# Recognition of an LPD11 domain-containing protein by a helical minibinder

Target, a bacterial LPD11 domain-containing protein or one domain of it: MEDWSKKEPRFCYMLLDRLRQDCEYYLRIGGSANCLWADSEKEQIQTMIDIWNSFPDGDKPEWLTMEQINEFAQKMGVDI

Starting binder, 88 residues: SLEELMKLIEDAMDEIKAFVARTGKGDLDQAMDHISTAYILADEALKSGEPLDFEATDINLFAVQDYLPYNQFNKIIRALLEVDNANQ

Backbone model:
């Protein structure tokens, strides 16, 4: 498991935004794990959660909430 | 490994050229400057044995993300993370 709190915050914001875009693309094309950063839908969502949680409360990205991550999970068939 | 990262970057150079030729979109000179810089940084780290400049490399790679298929770019970033993790 990666320790995202030890990575440069700018990289973590960029990767998290990329992970979000992968999920949006996945849903647009009707679902294929091959378009995701991770090896599976579950791993994709868990990675997003892990990175998001690695930010202190005042540093959470304004463009992505945990509620939105939960919505991705639901739409992608991931039980979290 | 730096060797795997460099191979993926070389493949990306070819895909960037193909993307611009196919679509007429983007700025080929700018994209090639970015991807070549990432290659040079990785090559310098490999030859010197010094840690890769992660920040400079990731900035240049993300600058070309829109020129590449999702899975190809994602493999590059995973390889970059593997290199960084090996240096911890």

The target site combined a nonpolar patch (Trp4, Phe11, Met14, Leu15 and Trp37) with charged neighbours, including Lys7, Arg10, Arg18 and Asp22. The binder faced it with helices 3 and 4. Residues cited from position 54 upward are the binder's, and all lower numbers are the target's.

Every structure here was computed, and every verdict on binding came from a predicted score for the interface, not a measurement. Each step made one edit to the current lead, the best design up to that point.

## 1. Histidine in place of Asn85

Asn85, on helix 4, hydrogen-bonded to the target's Glu2 and Lys7. With histidine there, predicted affinity fell, and the edit was dropped. The variant could not be placed reliably; perhaps the ring could not reproduce the amide's bonding geometry.

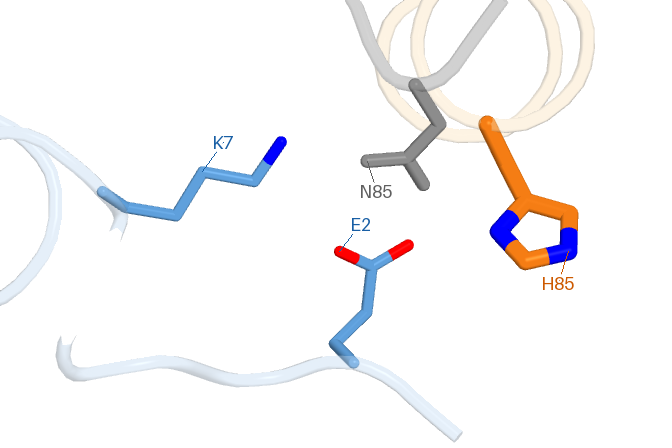
Histidine (orange) in place of Asn85 (gray), with target Glu2 and Lys7 in blue. Throughout, dashed lines are the polar contacts of just the one model drawn; the text follows the consensus of the predictions, so the two can differ.

## 2. Glutamate in place of Asp58

Asp58, on helix 3, formed a salt bridge with target Arg10 and lay against Phe11. Predicted affinity was about level after the edit, so aspartate stayed. Glutamate kept the Phe11 contact without the bridge, suggesting that this ion pair contributed little.

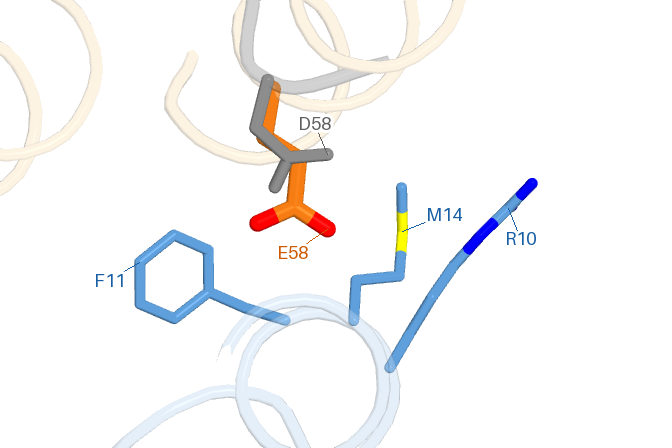
Glutamate in place of Asp58, with target Arg10, Phe11 and Met14.

## 3. Valine in place of Asp84

Asp84, near the end of helix 4, paired with target Lys7. The valine variant was predicted to bind far more weakly and was discarded. No dependable complex emerged. Valine removes the charge and, being branched close to the backbone, suits helices poorly; either could have mattered.

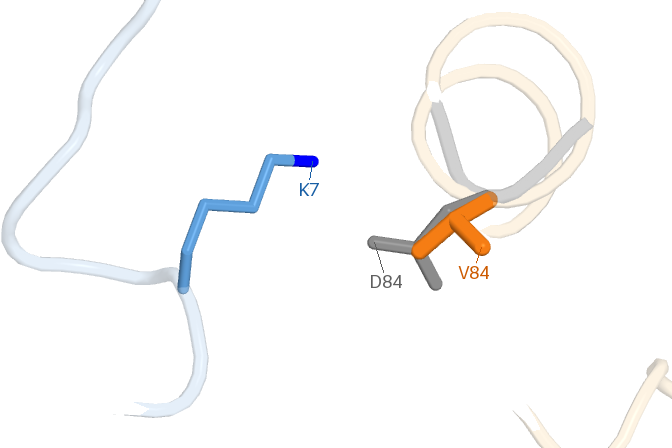
Valine in place of Asp84, laid onto the earlier design's pose, with target Lys7.

## 4. Lysine in place of Asn74

From helix 4, Asn74 hydrogen-bonded to target Arg18 and Asp22 and touched Trp37. Lysine was inferior by the score and was not kept. Its placement was uncertain, but a cation unable to accept hydrogen bonds would plausibly be a poor neighbour for Arg18.

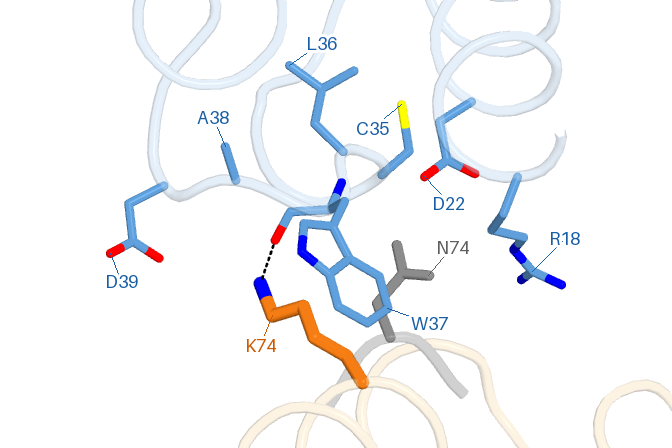
Lysine in place of Asn74, with target residues including Arg18, Asp22 and Trp37.

## 5. Valine in place of Ala79

Ala79, on helix 4, had no persistent contact with the target. Predicted affinity rose with valine, and this variant became the current lead. Valine made no persistent contact either, so the contacts did not explain the gain.

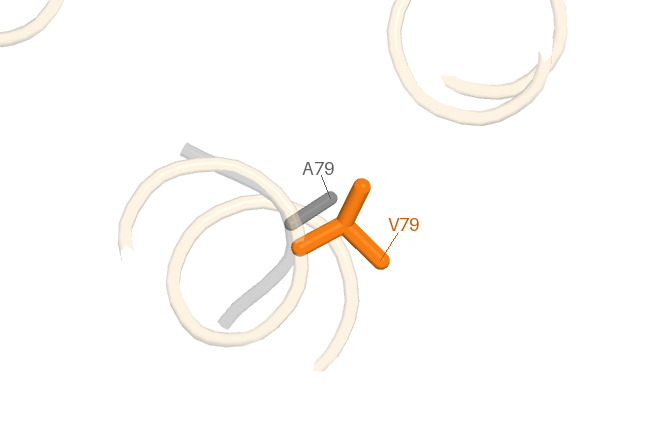
Valine in place of Ala79, with no target residue near enough to draw.

## 6. Aspartate in place of Leu81

Leu81, on helix 4, nestled among the target's Trp4, Phe11 and Trp37. The edit was predicted to bind far worse, and leucine stayed. No reliable binding mode was found, probably because a carboxylate among aromatic rings sheds water without gaining a compensating partner.

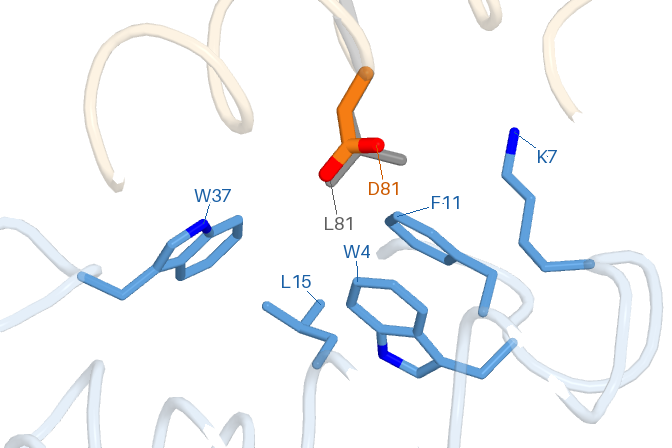
Aspartate in place of Leu81, laid onto the earlier design's pose, with target residues including Trp4, Phe11 and Trp37.

## 7. Methionine in place of Asp58

In the current lead, Asp58 paired with target Arg10 and touched Phe11, but also lay near the like-charged Glu8. Predicted affinity rose sharply with methionine, which was carried forward alongside Val79.

Met58 rested against Arg10, Phe11 and Met14, and binder Leu81 gained contact with target Lys7. Since a longer acid had changed little, the benefit likely came from exchanging a charge for a flexible side chain that covered nonpolar surface.

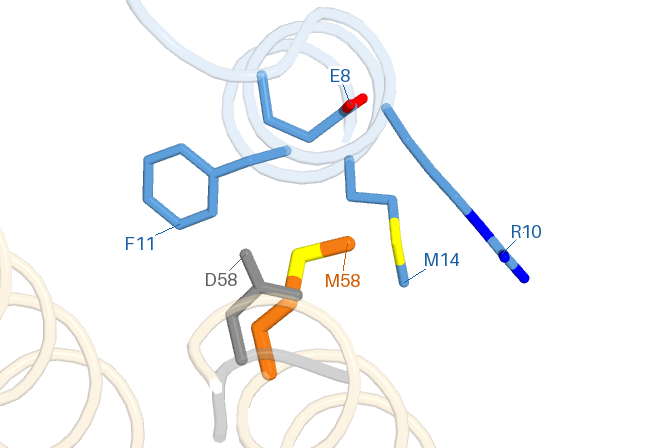
Methionine in place of Asp58, with target Glu8, Arg10, Phe11 and Met14.

## 8. Tyrosine in place of Phe73

Phe73, on helix 4, leaned on target Arg18. Tyrosine was far inferior by the score and was set aside. The modelled complex was too uncertain to show why, though the added hydroxyl may have lacked room or a bonding partner.

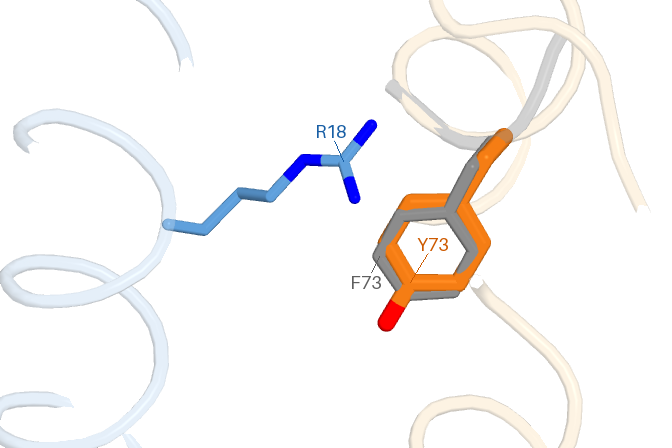
Tyrosine in place of Phe73, with target Arg18.

## 9. Isoleucine in place of Leu81

Leu81 now touched target Trp4, Lys7, Phe11 and Trp37. Its isomer was predicted to bind more weakly and was not adopted. Isoleucine retained the aromatic contacts but lost Lys7. Together with the aspartate result, this suggested that shape mattered as well as nonpolar character.

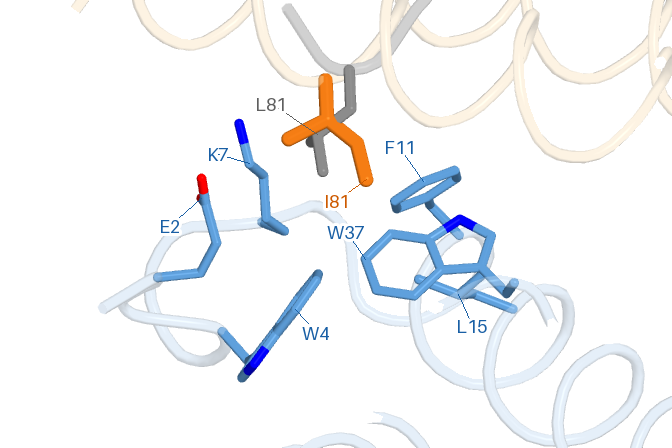
Isoleucine in place of Leu81, with target residues including Trp4, Lys7, Phe11 and Trp37.

## 10. Isoleucine in place of Asn71

Asn71, on helix 4, only grazed target Asn34. Predicted affinity fell steeply with isoleucine, so asparagine remained. Ile71 pressed against Asn34, while binder Tyr70 lost its backbone hydrogen bond with target Arg18. The branched side chain may have nudged this end of the helix out of position.

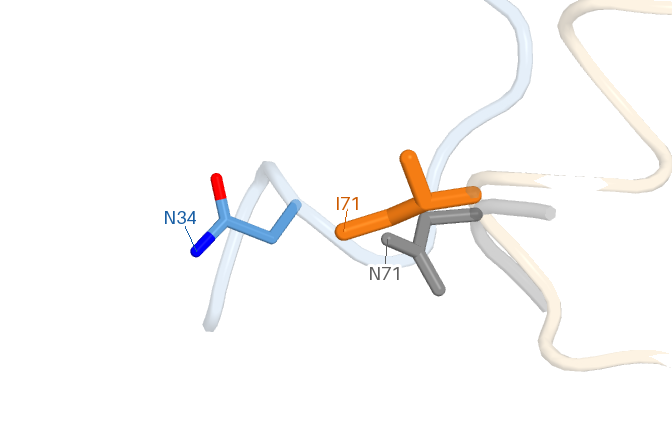
Isoleucine in place of Asn71, with target Asn34.

## 11. Tyrosine in place of Phe62

Phe62, on helix 3, lay against the target's Phe11 and Met14. The tyrosine variant was predicted to bind much worse and was dropped. It settled into no trustworthy arrangement, possibly because a hydroxyl is costly to bury against this nonpolar surface.

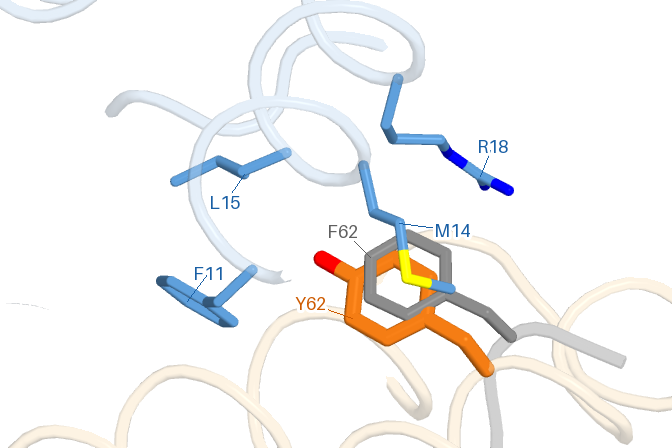
Tyrosine in place of Phe62, with target Phe11, Met14, Leu15 and Arg18.

## 12. Arginine in place of Tyr70

Tyr70, early in helix 4, covered target Arg18, Asp22, Tyr25 and Cys35 and had a backbone hydrogen bond with Arg18. Predicted affinity fell with arginine, and the current lead stood.

Arg70 kept that bond and the Tyr25 contact and formed a salt bridge with Asp22, but approached the positive Arg18 and Arg28. Binder Asn74 lost a bond to the Cys35 backbone, and Leu81 lost contact with Trp37. Repulsion and poorer packing probably outweighed the new bridge.

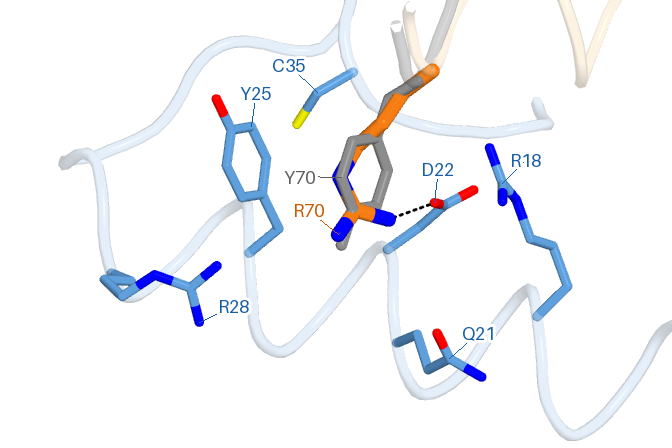
Arginine in place of Tyr70, with target residues including Arg18, Asp22, Tyr25 and Arg28.

## 13. Histidine in place of Phe62

This step returned to the ring lying against target Phe11 and Met14. By the score, histidine was far inferior, and phenylalanine stayed. The variant's position could not be established. As with tyrosine, a more polar ring seemed ill suited to the patch.

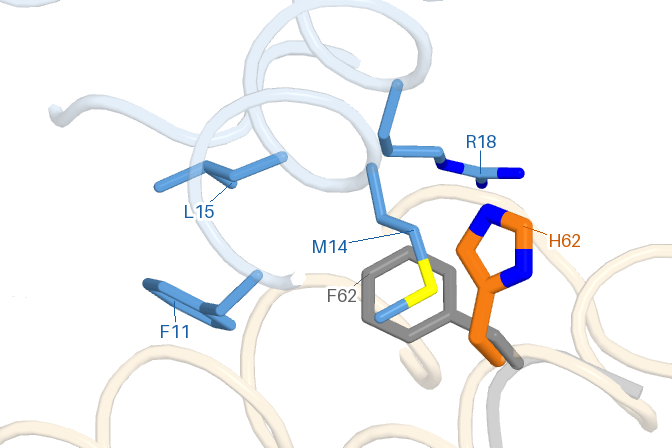
Histidine in place of Phe62, with target Phe11, Met14, Leu15 and Arg18.

## 14. Asparagine in place of Glu55

Glu55, on helix 3, paired with target Arg10 while sitting near the negative Glu8. Predicted binding was essentially unchanged, and the edit was not kept. Asn55 touched Glu8, and binder Leu81 reached target Glu2. Losing both an attraction and a repulsion may have left the balance even.

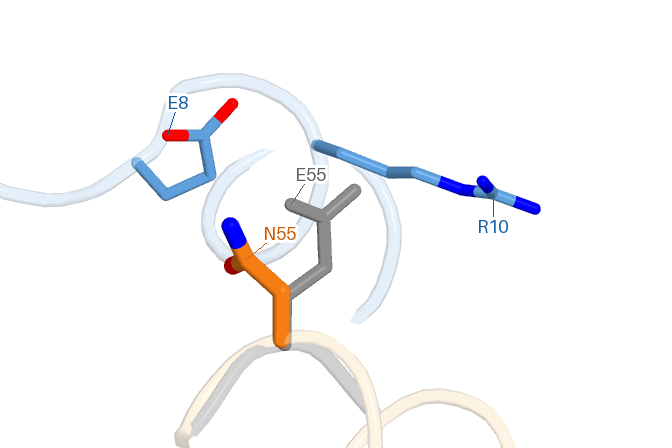
Asparagine in place of Glu55, with target Glu8 and Arg10.

## 15. Glutamate in place of Asp84

Asp84 still formed its salt bridge with target Lys7. Glutamate was comparable by the score, so aspartate was retained. Glu84 had no lasting target contact, and binder Leu81 exchanged Lys7 for Glu2. The bridge thus appeared dispensable, and valine's earlier penalty more likely reflected its branching or nonpolar character.

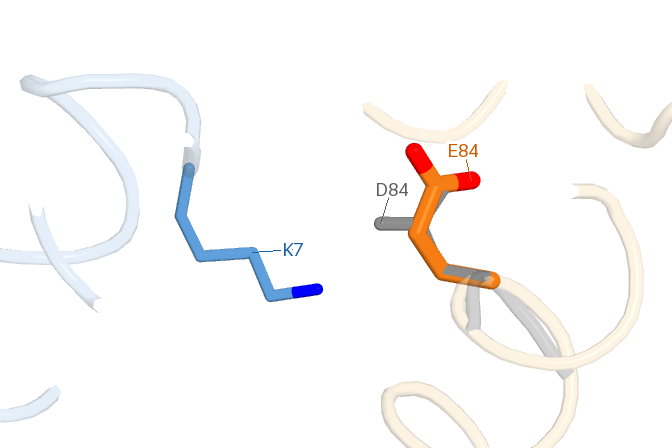
Glutamate in place of Asp84, with target Lys7.

## 16. Leucine in place of Tyr70

Tyr70 spanned target Arg18, Asp22, Tyr25 and Cys35. With leucine, the binder was predicted to bind far more weakly, and tyrosine stayed. Leu70 kept only the Tyr25 contact and the backbone bond with Arg18, while binder Asn74 again lost its bond to Cys35. Neither replacement seemed able to match the ring's broad coverage.

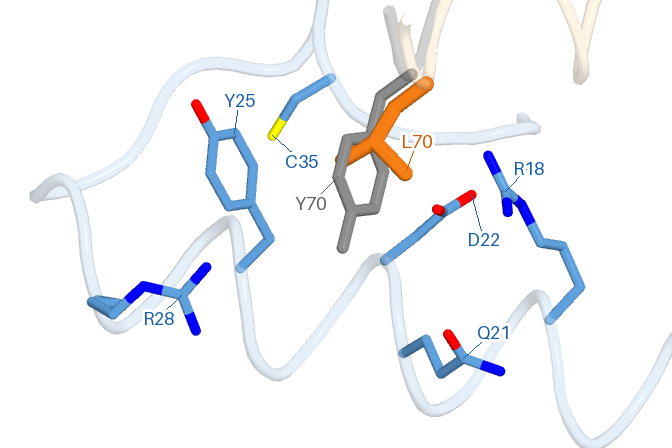
Leucine in place of Tyr70, with target residues including Arg18, Asp22, Tyr25 and Cys35.

## 17. Histidine in place of Asn74

Asn74 hydrogen-bonded to target Arg18, Asp22 and the Cys35 backbone, and touched Trp37. The histidine variant was predicted to bind more tightly and became the current lead.

His74 preserved the Arg18 and Asp22 bonds, switched its backbone partner to Leu36, and lay against Leu36 and Trp37. Binder Ile77 also reached Trp37. Unlike lysine, histidine can both donate and accept hydrogen bonds, and its ring probably improved packing. Tyr70 lost its backbone bond with Arg18, so that loss alone was unlikely to explain step 10.

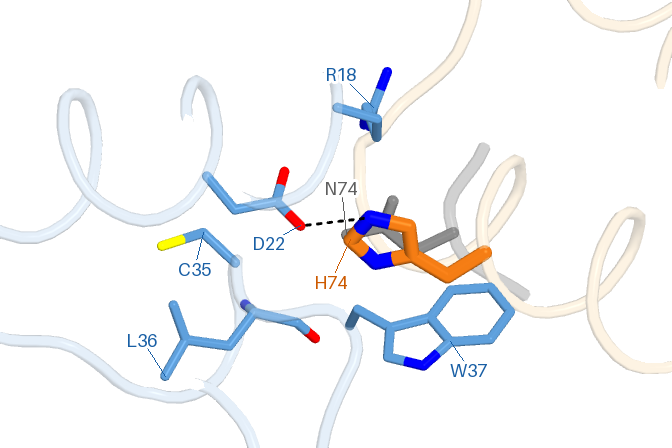
Histidine in place of Asn74, with target Arg18, Asp22, Cys35, Leu36 and Trp37.

## 18. Glutamate in place of Gln88

Gln88, in the binder's terminal loop, merely brushed target Lys7. Predicted affinity held roughly steady, and glutamine remained. Glu88 found no stable partner, perhaps because the chain end was too mobile to sustain an ion pair.

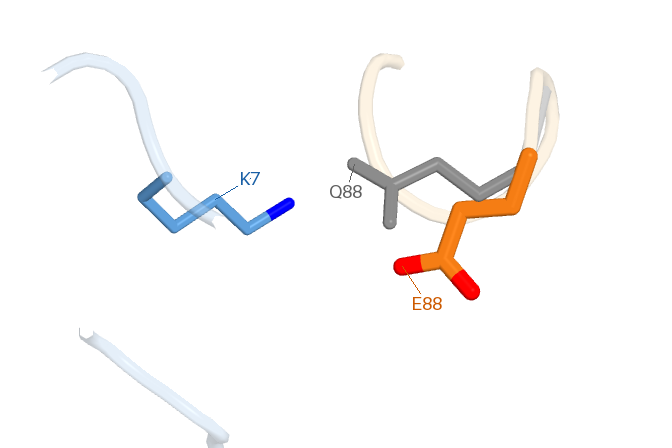
Glutamate in place of Gln88, with target Lys7.

## 19. Threonine in place of Phe62

Phe62 by now contacted target Leu15 as well as Phe11 and Met14. Predicted affinity fell sharply with threonine, and the edit was discarded. No credible pose resulted. Like tyrosine and histidine, threonine added polarity where a nonpolar ring apparently fitted best, and it was also much smaller.

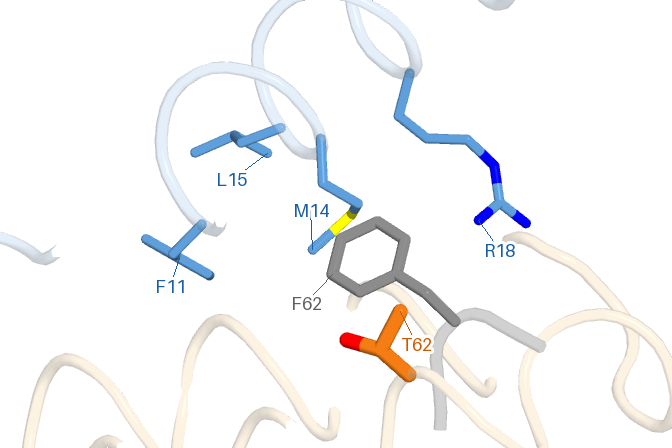
Threonine in place of Phe62, with target Phe11, Met14, Leu15 and Arg18.

## The best design and what the target favors

The best design combined valine in place of Ala79, methionine in place of Asp58 and histidine in place of Asn74. It was predicted to bind far better than the starting binder, and its interface was modelled with confidence.

Its sequence: SLEELMKLIEDAMDEIKAFVARTGKGDLDQAMDHISTAYILADEALKSGEPLDFEATMINLFAVQDYLPYNQFHKIIRVLLEVDNANQ

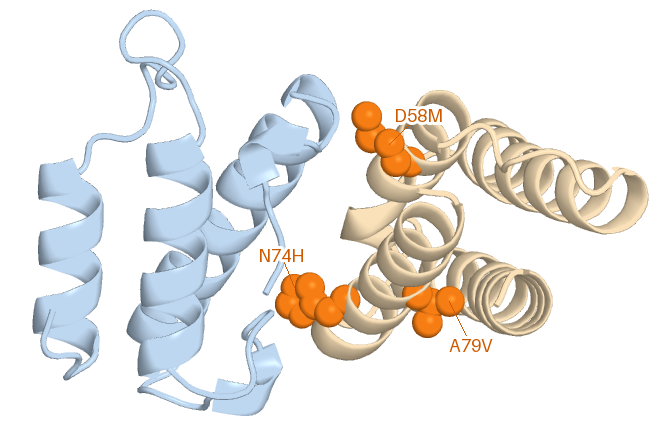
The whole final complex, with the target pale blue, the binder pale orange and side chains that differ from the start as orange spheres.

The predictions favor well-fitted nonpolar side chains around target Phe11: methionine at binder position 58, phenylalanine at 62 and leucine at 81. Phe54 and Ile77 also touched this patch but were never varied. Around target Arg18 and Asp22, they favor rings: tyrosine at 70 for broad coverage, phenylalanine at 73, and histidine at 74 for hydrogen bonds combined with packing. At the rim they favor asparagine at 71 and 85 and either acid at 84. Valine is preferred to alanine at 79, for reasons the contacts left open.

The same predictions argue against polar groups at 62, a hydroxyl at 73, aspartate or isoleucine at 81, positive charge at 70 or 74, and branched nonpolar residues at 70, 71 or 84. Salt bridges from 55, 58 and 84 could each be lost at little predicted cost, suggesting that this target rewards close fit more than charge pairing.